# A nanobody against a phosphoribosyltransferase domain

The site on this phosphoribosyltransferase domain-containing protein from Oscillospiraceae poses a problem of mixed chemistry. Aromatic and aliphatic side chains on its strands lie beside a loop rich in acids and amides. A binder has to cover the greasy surface while compensating any polar group it takes out of water.

Target sequence: MLLPAPGRGGSGMKFLRRLLRSFYPARCPYCGKVTTPFEEGCKNCVSQNPGQSEAFWIYHPYWGNDNIELICCSAWPYWDKPKAAVLRFKFHGRREYAESFGLSMARSVKENFSSAAFDLVCEIPLTKRRRRERGFDQARLLAKELARGLKLPYVSALEKPKGNRIQHELSFAERWENVKGVYRLKRKIDVRGKTVLLCDDIVTSGATMWEAGRVLLQHGAKAVYGVSLCRAKKWETEG

Starting nanobody: QVQLQESGGGLVQAGGSLRLSCAASGNTFSRTRMGWYRQAPGKEREFVAAIAYTGYTKYADSVKGRFTISRDNAKNTVYLQMNSLKPEDTAVYYCASGDNKYWGQGTQVTVSS

Backbone model:
């Protein structure tokens, strides 16, 4: 399939997306039924999802005197239907959910950070191996859809050159050690003076978001905010 | 080490206003949140307001619309403007930073009816 080149207006991309929707209709990430494109999901499912409206702090509990702290929001708690939907997206190839998830994250950002002025959206990157294993780059896809929903530039600013242990399997303290030094700024990317919105699918302890944010701030970013589709509160509230 | 010093407390009649200040020494102010908490006699310390280095703010429901937190990063100072004060706002007000790792000594606010 020949895609139109991106242009100044972007109307070719909207037209292409509408054309693809004629053959691949939008589906609600929560119930799977065909739904209106450009929506978070069907009205019934979205209205019944559990609430998650409050922004939260991410700090490194073991860092020294030059610590940083990020403010982050999430569209949903990591529970019930939102949990199941994000797992289908990550592990069962439901790429079509990305638009709906991007809109949900964009809503959370608008509700929580209405006075912020962002310069760009950046994903928390996967390793090359992880992208190959999953067959697509879900982190990049989510960040692109979020950027579209906020009408902001998307920039893939970070890379993860080597893997580390899976965060889900680690204790609270281990999660913070596991992320040390795993991200770097891509060559030729300049974030100096920029306000960056970091995007991830699930925030648990916040360690991944914190380390990515630290790298951006270390390279001169003016400010870093975080957003995720889901938040798993279990580990953060104990700490 | 980080030291926080509150000021601006006092006695005020209901409906009145006060402005609290918290001066920070040491290098905690730049990239972490600053917050205000309060404790009335016989009660647990409760959250009042917080401000990120970005300017993002959060407020307890009991003070929304009446209190305003702000910060001046050049002066390492955080402020709490308290308007429309009520007797139930009477408490010792504490400044906190570093995810509540560092606390000031507190300043008394008394609101008379």

Residues are numbered sequentially along each chain, without an antibody numbering scheme. All structures and outcomes here are computed, and none has been checked by experiment. Substitutions are always in the binder, and each mutant is compared with its parent, the best design up to that point.

## 1. p.Thr54Met

Thr54, in CDR2, packs against the target's Tyr225 and hydrogen-bonds to it. The predicted call on p.Thr54Met: worse, so the parent stays.

Methionine reaches target Ile71 and Ala223 as well as Tyr225, but gives up the hydrogen bond. Its neighbours shift too: binder Tyr53 loses its hold on target Ala223 and the Val224 backbone, while binder Tyr56 trades target Ala55 for Trp57 and Tyr225. In this background, the added packing may not repay the lost polar contacts.

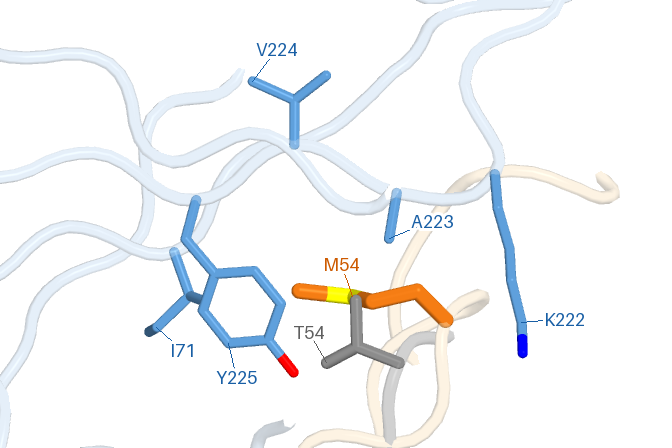
Substitution p.Thr54Met beside target Ile71, Ala223 and Tyr225, with the old side chain gray, the new one orange and target residues blue. These views use one predicted model apiece and draw its polar contacts as dashes; the discussion ignores those that don't recur across predictions.

## 2. p.Asp99Arg

Asp99, in CDR3, rests on target Tyr59, close to the like charge of target Glu69. Relative to the parent, p.Asp99Arg seems to leave predicted complex formation unaffected, and it is not kept.

Arginine still packs on Tyr59 and removes the repulsion, but forms no salt bridge. Binder Tyr53 also slips off target Ala223. Since a full charge reversal does so little, the repulsion is probably mild.

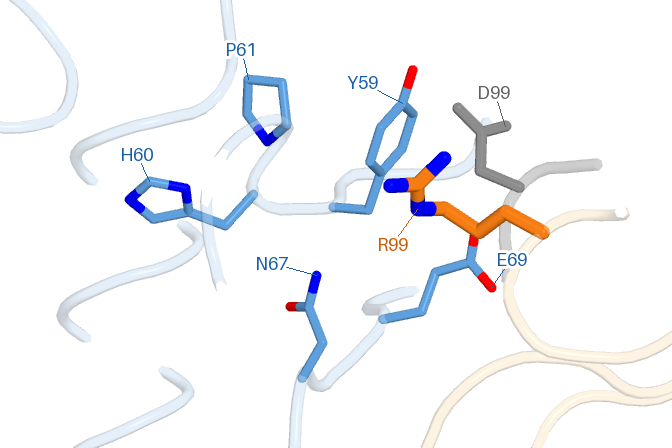
Substitution p.Asp99Arg near target Tyr59 and Glu69.

## 3. p.Tyr56Ile and p.Lys58Trp

In CDR2, Tyr56 lies against target Ala55, Ile71 and Phe113, and Lys58 hydrogen-bonds to the backbone of that same Ala55. With p.Tyr56Ile and p.Lys58Trp, the binder is predicted to grip the target far worse, and both are dropped.

No reliable arrangement of the complex emerges, so there are no new contacts to read. Losing a broad ring or replacing a flexible amine with a bulky indole could each be responsible.

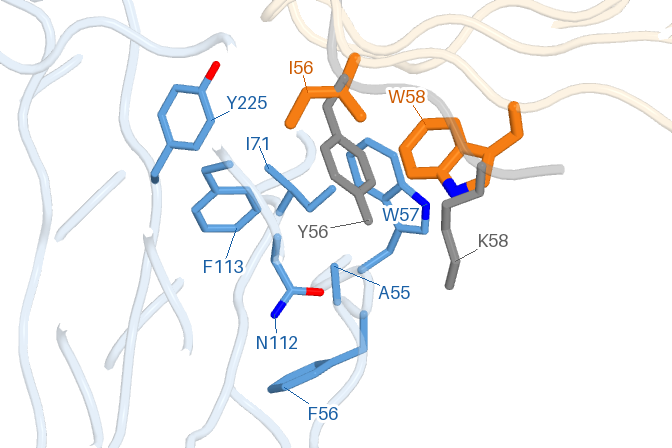
Substitutions p.Tyr56Ile and p.Lys58Trp near target Ala55, Ile71 and Phe113.

## 4. p.Arg31His and p.Tyr53Glu

Arg31, in CDR1, packs on target Ile68 and makes a backbone-to-backbone hydrogen bond with Glu69. Tyr53, in CDR2, touches target Ala223 and bonds to the Val224 backbone. The computed verdict on the pair: far worse, leaving the parent in place.

The binder cannot be positioned with confidence. Histidine lacks arginine's reach, and glutamate brings a charge to a largely nonpolar patch, but their effects cannot be separated.

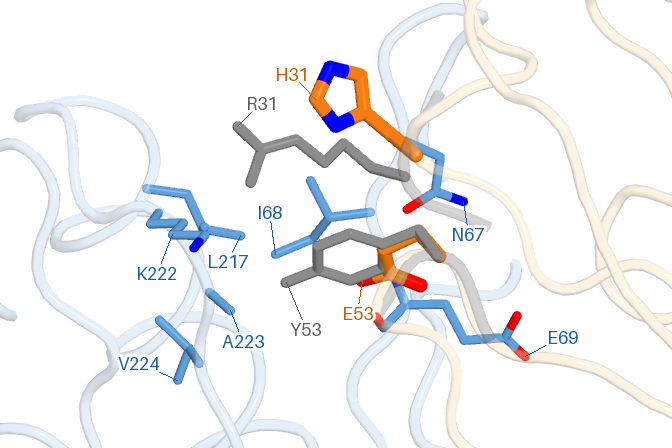
Substitutions p.Arg31His and p.Tyr53Glu, laid onto the parent's pose, near target Ile68, Glu69, Ala223 and Val224.

## 5. p.Thr32Gln and p.Ile51Val

Thr32, in CDR1, sits against target Ile68 and Glu69, while Ile51, in CDR2, only grazes target Trp57. Compared with the parent, these substitutions appear to make little difference to modelled complex formation, and neither is retained.

Gln32 merely brushes target Asn65, Asn67 and Glu69, and Val51 has no lasting contact. Binder Asp99 is no longer close to Glu69. Unless opposing effects cancel, threonine's particular packing seems dispensable.

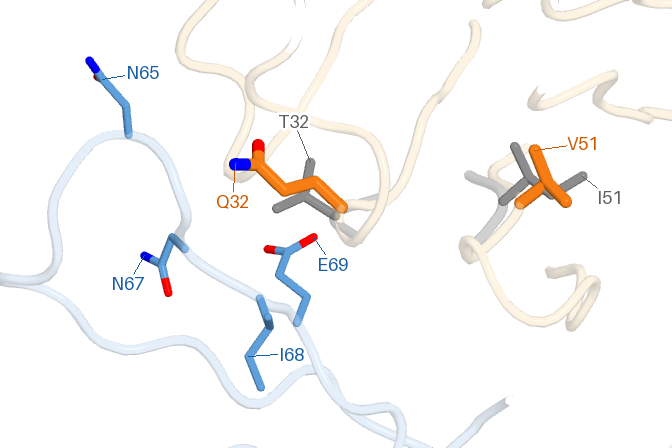
Substitutions p.Thr32Gln and p.Ile51Val, with target Asn65, Asn67, Ile68 and Glu69.

## 6. p.Tyr56Leu

Here Tyr56, which covers target Ala55, Ile71 and Phe113, changes alone. With leucine, the binder's expected grip is far weaker, and the tyrosine stays.

The prediction yields no dependable complex. Leucine is amply hydrophobic, so greasiness alone seems insufficient. The patch probably needs the length and flat face of a ring, though the hydroxyl could also contribute.

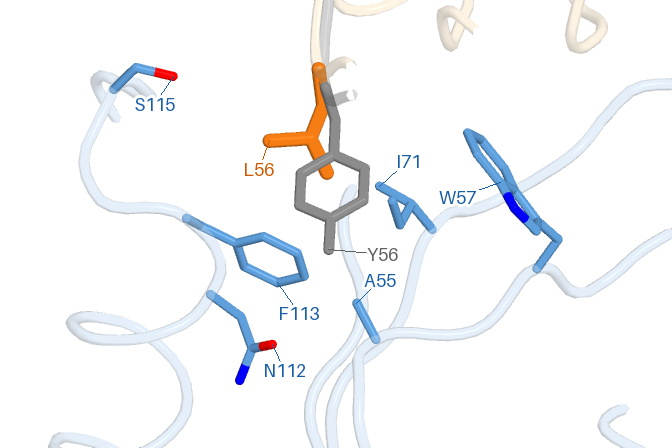
Substitution p.Tyr56Leu near target Ala55, Trp57, Ile71 and Phe113.

## 7. p.Arg33Phe

Arg33, in CDR1, packs on target Trp57 and Glu69, and holds that glutamate through both a salt bridge and a backbone hydrogen bond. For p.Arg33Phe the predicted call is far worse, so it is discarded.

The binder finds no convincing placement. Phenylalanine could in principle pack on a tryptophan, but it offers nothing to a carboxylate. Arginine likely suits this spot because its flat, charged end can serve both.

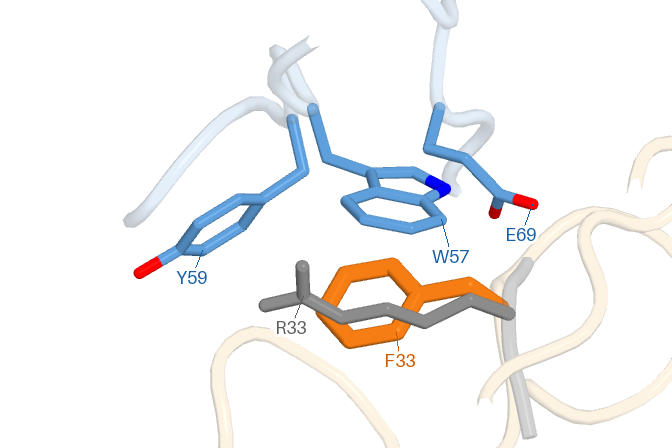
Substitution p.Arg33Phe beside target Trp57, Tyr59 and Glu69.

## 8. p.Thr32Val

Thr32, lying against target Ile68 and Glu69, now has its hydroxyl exchanged for a methyl. Relative to the parent, p.Thr32Val is predicted to favor complex formation, and this mutant becomes the new parent.

Valine keeps those contacts and adds target Tyr59, while binder Tyr56 gains packing on target Trp57. The threonine hydroxyl had no evident hydrogen bond across the interface, so a nonpolar group of the same shape probably fills the space with less cost in shedding water.

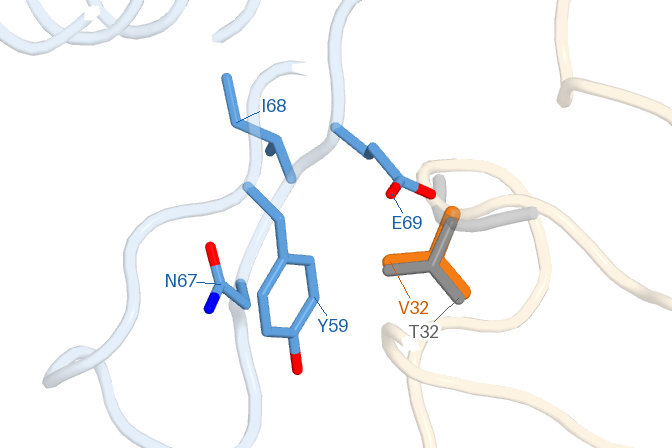
Substitution p.Thr32Val among target Tyr59, Ile68 and Glu69.

## 9. p.Asn27Gln and p.Thr54Met

Asn27, in CDR1, has no persistent contact with the target, and Thr54 still packs on and hydrogen-bonds to target Tyr225. With both substitutions, the binder is modelled to grip better, and the pair is carried forward alongside Val32.

Gln27 lightly touches target Asp66, and Met54 again spreads over target Ile71, Ala223 and Tyr225. Binder Tyr56 leaves target Ala55, and binder Asp99 is no longer near Glu69.

Methionine makes the same contacts that accompanied a loss in mutant 1, so they do not explain the reversal. Gln27 may supply the gain, or Val32 may seat the binder so that methionine fits better. Neither new substitution can take the credit alone.

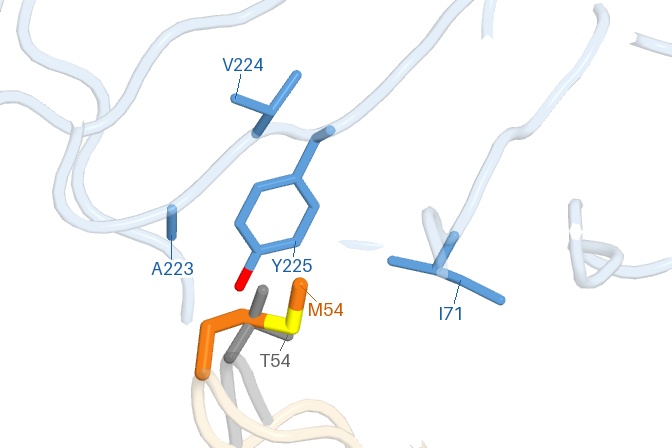
Substitution p.Thr54Met against target Ile71, Ala223 and Tyr225.

## 10. p.Val32Gly

Val32 nestles among target Tyr59, Ile68 and Glu69. The computed call on p.Val32Gly: far worse, and valine remains.

No trustworthy pose results. Lost packing may be only part of the reason, since the loosely touching glutamine was tolerated in mutant 5. Glycine also frees the backbone, which could unsettle the flanking binder residues Arg31 and Arg33, both hydrogen-bonded to target Glu69.

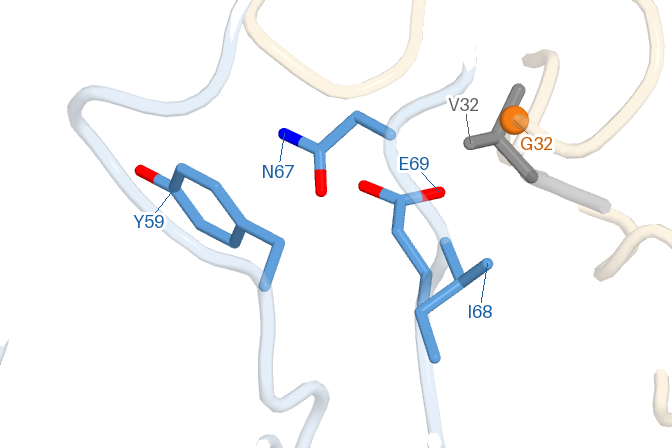
Substitution p.Val32Gly near target Tyr59, Ile68 and Glu69.

## 11. p.Arg31Ser and p.Ala52Gln

In the current parent, Arg31 hydrogen-bonds to the backbone of target Lys222, in addition to its contacts with Ile68 and Glu69. Ala52, in CDR2, packs on target Trp57. Together, the substitutions seem to strongly disfavor the predicted complex, and neither is kept.

The binder's position becomes uncertain. Serine is probably too short to reach Lys222, and glutamine may crowd the tryptophan. Either could account for the result.

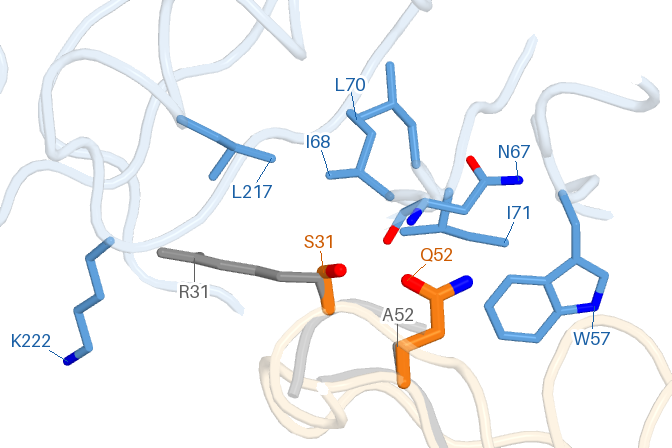
Substitutions p.Arg31Ser and p.Ala52Gln, laid onto the parent's pose, near target Trp57, Ile68 and Lys222.

## 12. p.Arg31Lys and p.Gly98Phe

Arg31 links target Ile68, Glu69 and Lys222, while Gly98, in CDR3, just skims target Tyr59. With lysine and phenylalanine in their places, the predicted grip is much poorer, and the parent stands.

Lys31 preserves the Ile68 packing and the backbone bond to Glu69, but loses the bond to Lys222. Phe98 packs on target Tyr59 and Glu69, while binder Asp99 comes off Tyr59. Positive charge may be insufficient at position 31, or the new ring may intrude beside the glutamate.

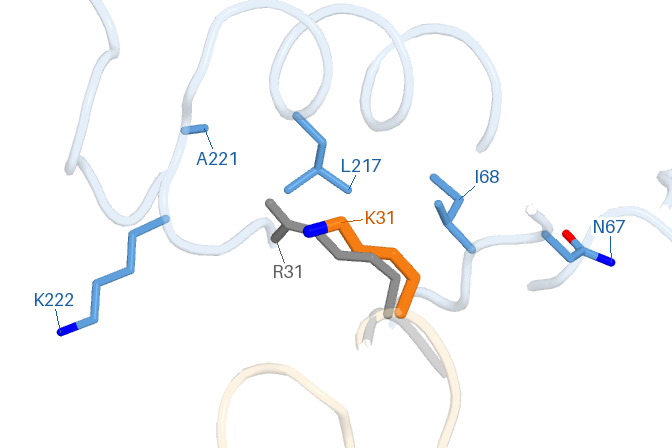
Substitution p.Arg31Lys near target Ile68, Ala221 and Lys222.

## 13. p.Arg33Lys and p.Asp99Ile

Arg33 lies on target Trp57 and pairs with Glu69, and Asp99 rests on target Tyr59. The modelled verdict on this combination: far worse, so it goes no further.

Lys33 keeps the packing and the backbone hydrogen bond, yet the salt bridge disappears. Ile99 still touches Tyr59. Elsewhere, binder Val32 loses target Ile68, and binder Tyr102 gains a hydrogen bond to target Asn65. Because position 99 tolerated arginine, the missing salt bridge is the likelier cause, though isoleucine is not cleared.

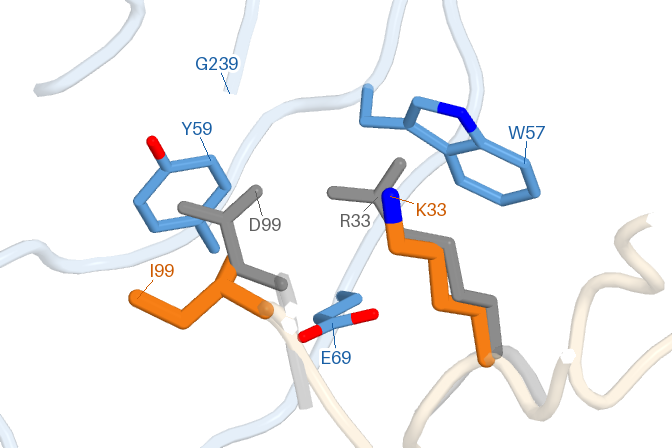
Substitutions p.Arg33Lys and p.Asp99Ile near target Trp57, Tyr59 and Glu69.

## 14. p.Tyr56Asp

Tyr56 now packs against target Trp57, Ile71 and Phe113. Relative to the parent, p.Tyr56Asp is expected to disfavor complex formation heavily, and it is set aside.

No credible complex is obtained. Burying a carboxylate among these side chains should be costly, but neutral leucine also fared badly, which points to the missing ring as the shared problem.

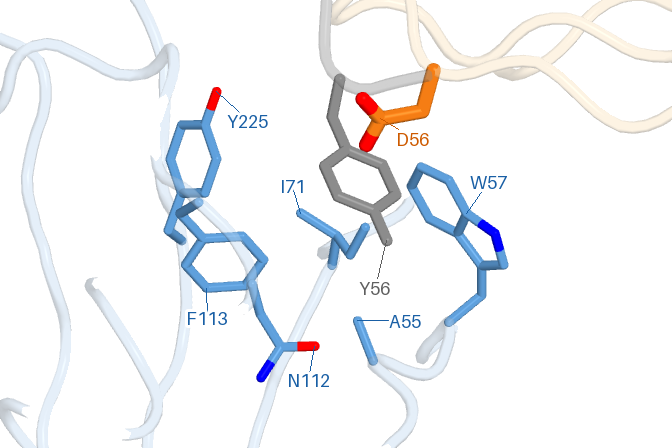
Substitution p.Tyr56Asp near target Trp57, Ile71 and Phe113.

## 15. p.Arg31Thr

Arg31, which spans from target Ile68 and Glu69 to the Lys222 backbone, is replaced on its own. With threonine, the binder is predicted to hold the target far less well, so arginine stays.

Thr31 retains the Ile68 packing and the backbone bond to Glu69. It even adds a hydrogen bond to the target's Asn67 backbone, and binder Tyr102 bonds to target Asn65. The link to Lys222 is gone, however, as it was with lysine. Arginine's long reach and guanidinium group appear to be worth more than these new bonds.

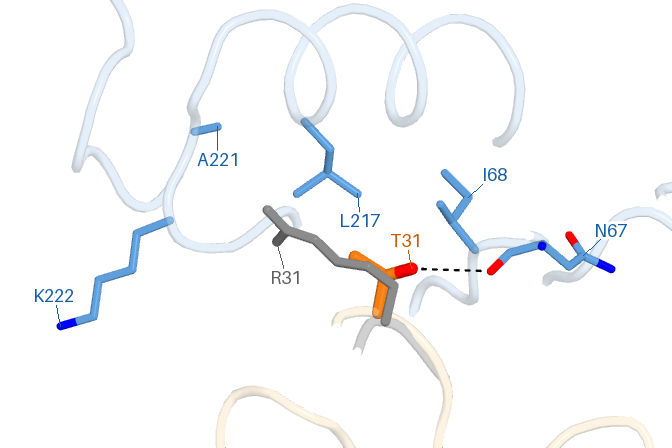
Substitution p.Arg31Thr near target Asn67, Ile68 and Lys222.

## 16. p.Thr28Lys and p.Arg33Gln

Thr28, in CDR1, packs on target Asn65, and Arg33 engages target Trp57 and Glu69. The predicted call for the two substitutions: far worse, and the parent is unchanged.

The model cannot settle on a binding mode. Glutamine can donate hydrogen bonds but cannot form a salt bridge, which fits the other results at position 33. The share due to Lys28 is unknown.

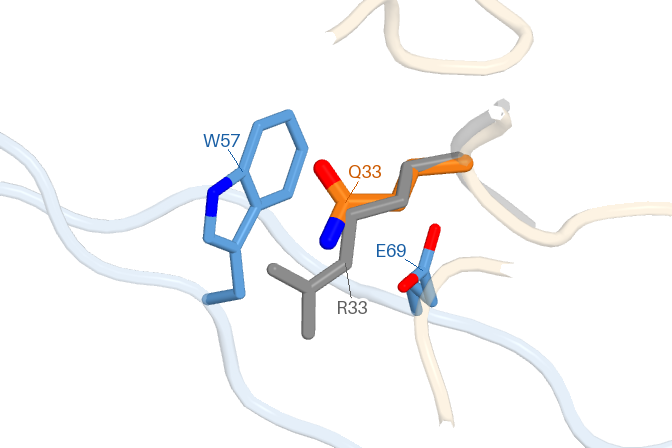
Substitution p.Arg33Gln beside target Trp57 and Glu69.

## 17. p.Tyr56Ala and p.Asp99Ser

Tyr56 covers target Trp57, Ile71 and Phe113, and Asp99 touches target Tyr59. Against the parent, shortening both seems to sharply disfavor the computed complex, and neither change is adopted.

The binder's placement is unreliable. Alanine would leave the hydrophobic patch largely uncovered, and the earlier single substitutions at position 56 make that the more plausible cause. Serine's effect is not isolated.

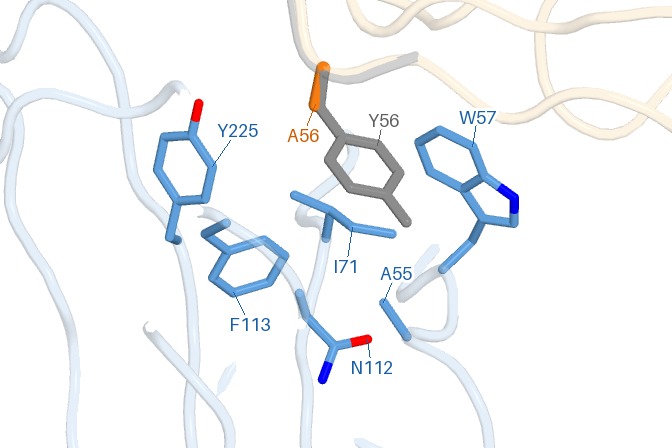
Substitution p.Tyr56Ala, laid onto the parent's pose, near target Trp57, Ile71 and Phe113.

## The resulting design and what the target wants

The best design is mutant 9, which carries p.Asn27Gln, p.Thr32Val and p.Thr54Met. It is predicted to bind far better than the starting nanobody, although its modelled interface is only moderately certain.

Final sequence: QVQLQESGGGLVQAGGSLRLSCAASGQTFSRVRMGWYRQAPGKEREFVAAIAYMGYTKYADSVKGRFTISRDNAKNTVYLQMNSLKPEDTAVYYCASGDNKYWGQGTQVTVSS

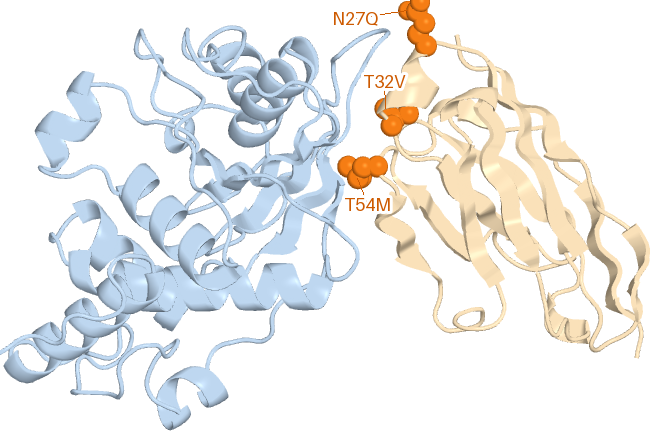
The whole final complex, with the target pale blue, the binder pale orange and the side chains that differ from the start as orange spheres.

The predictions favor an interface carried by CDR1 and CDR2. In CDR1, they call for arginine at position 31, packing on target Ile68 and reaching the Lys222 backbone, and arginine at position 33, lying on target Trp57 and salt-bridging Glu69. Between them, a compact nonpolar valine best suits target Tyr59, Ile68 and Glu69.

In CDR2, they favor tyrosine at position 56 against target Trp57, Ile71 and Phe113, although no other aromatic residue was tried. Methionine at position 54 covers target Ile71, Ala223 and Tyr225, but is favored only in the company of Gln27 and Val32. Ala52 against target Trp57 and Lys58, which ends up salt-bridged to target Glu54, are reasonable to keep, though neither was changed alone. Charge at position 99 in CDR3 seems to matter little.

The predictions argue against glycine at position 32, aliphatic or acidic residues at position 56, and replacing either arginine. Even lysine, tried only alongside other substitutions, does not reproduce their polar contacts in these models.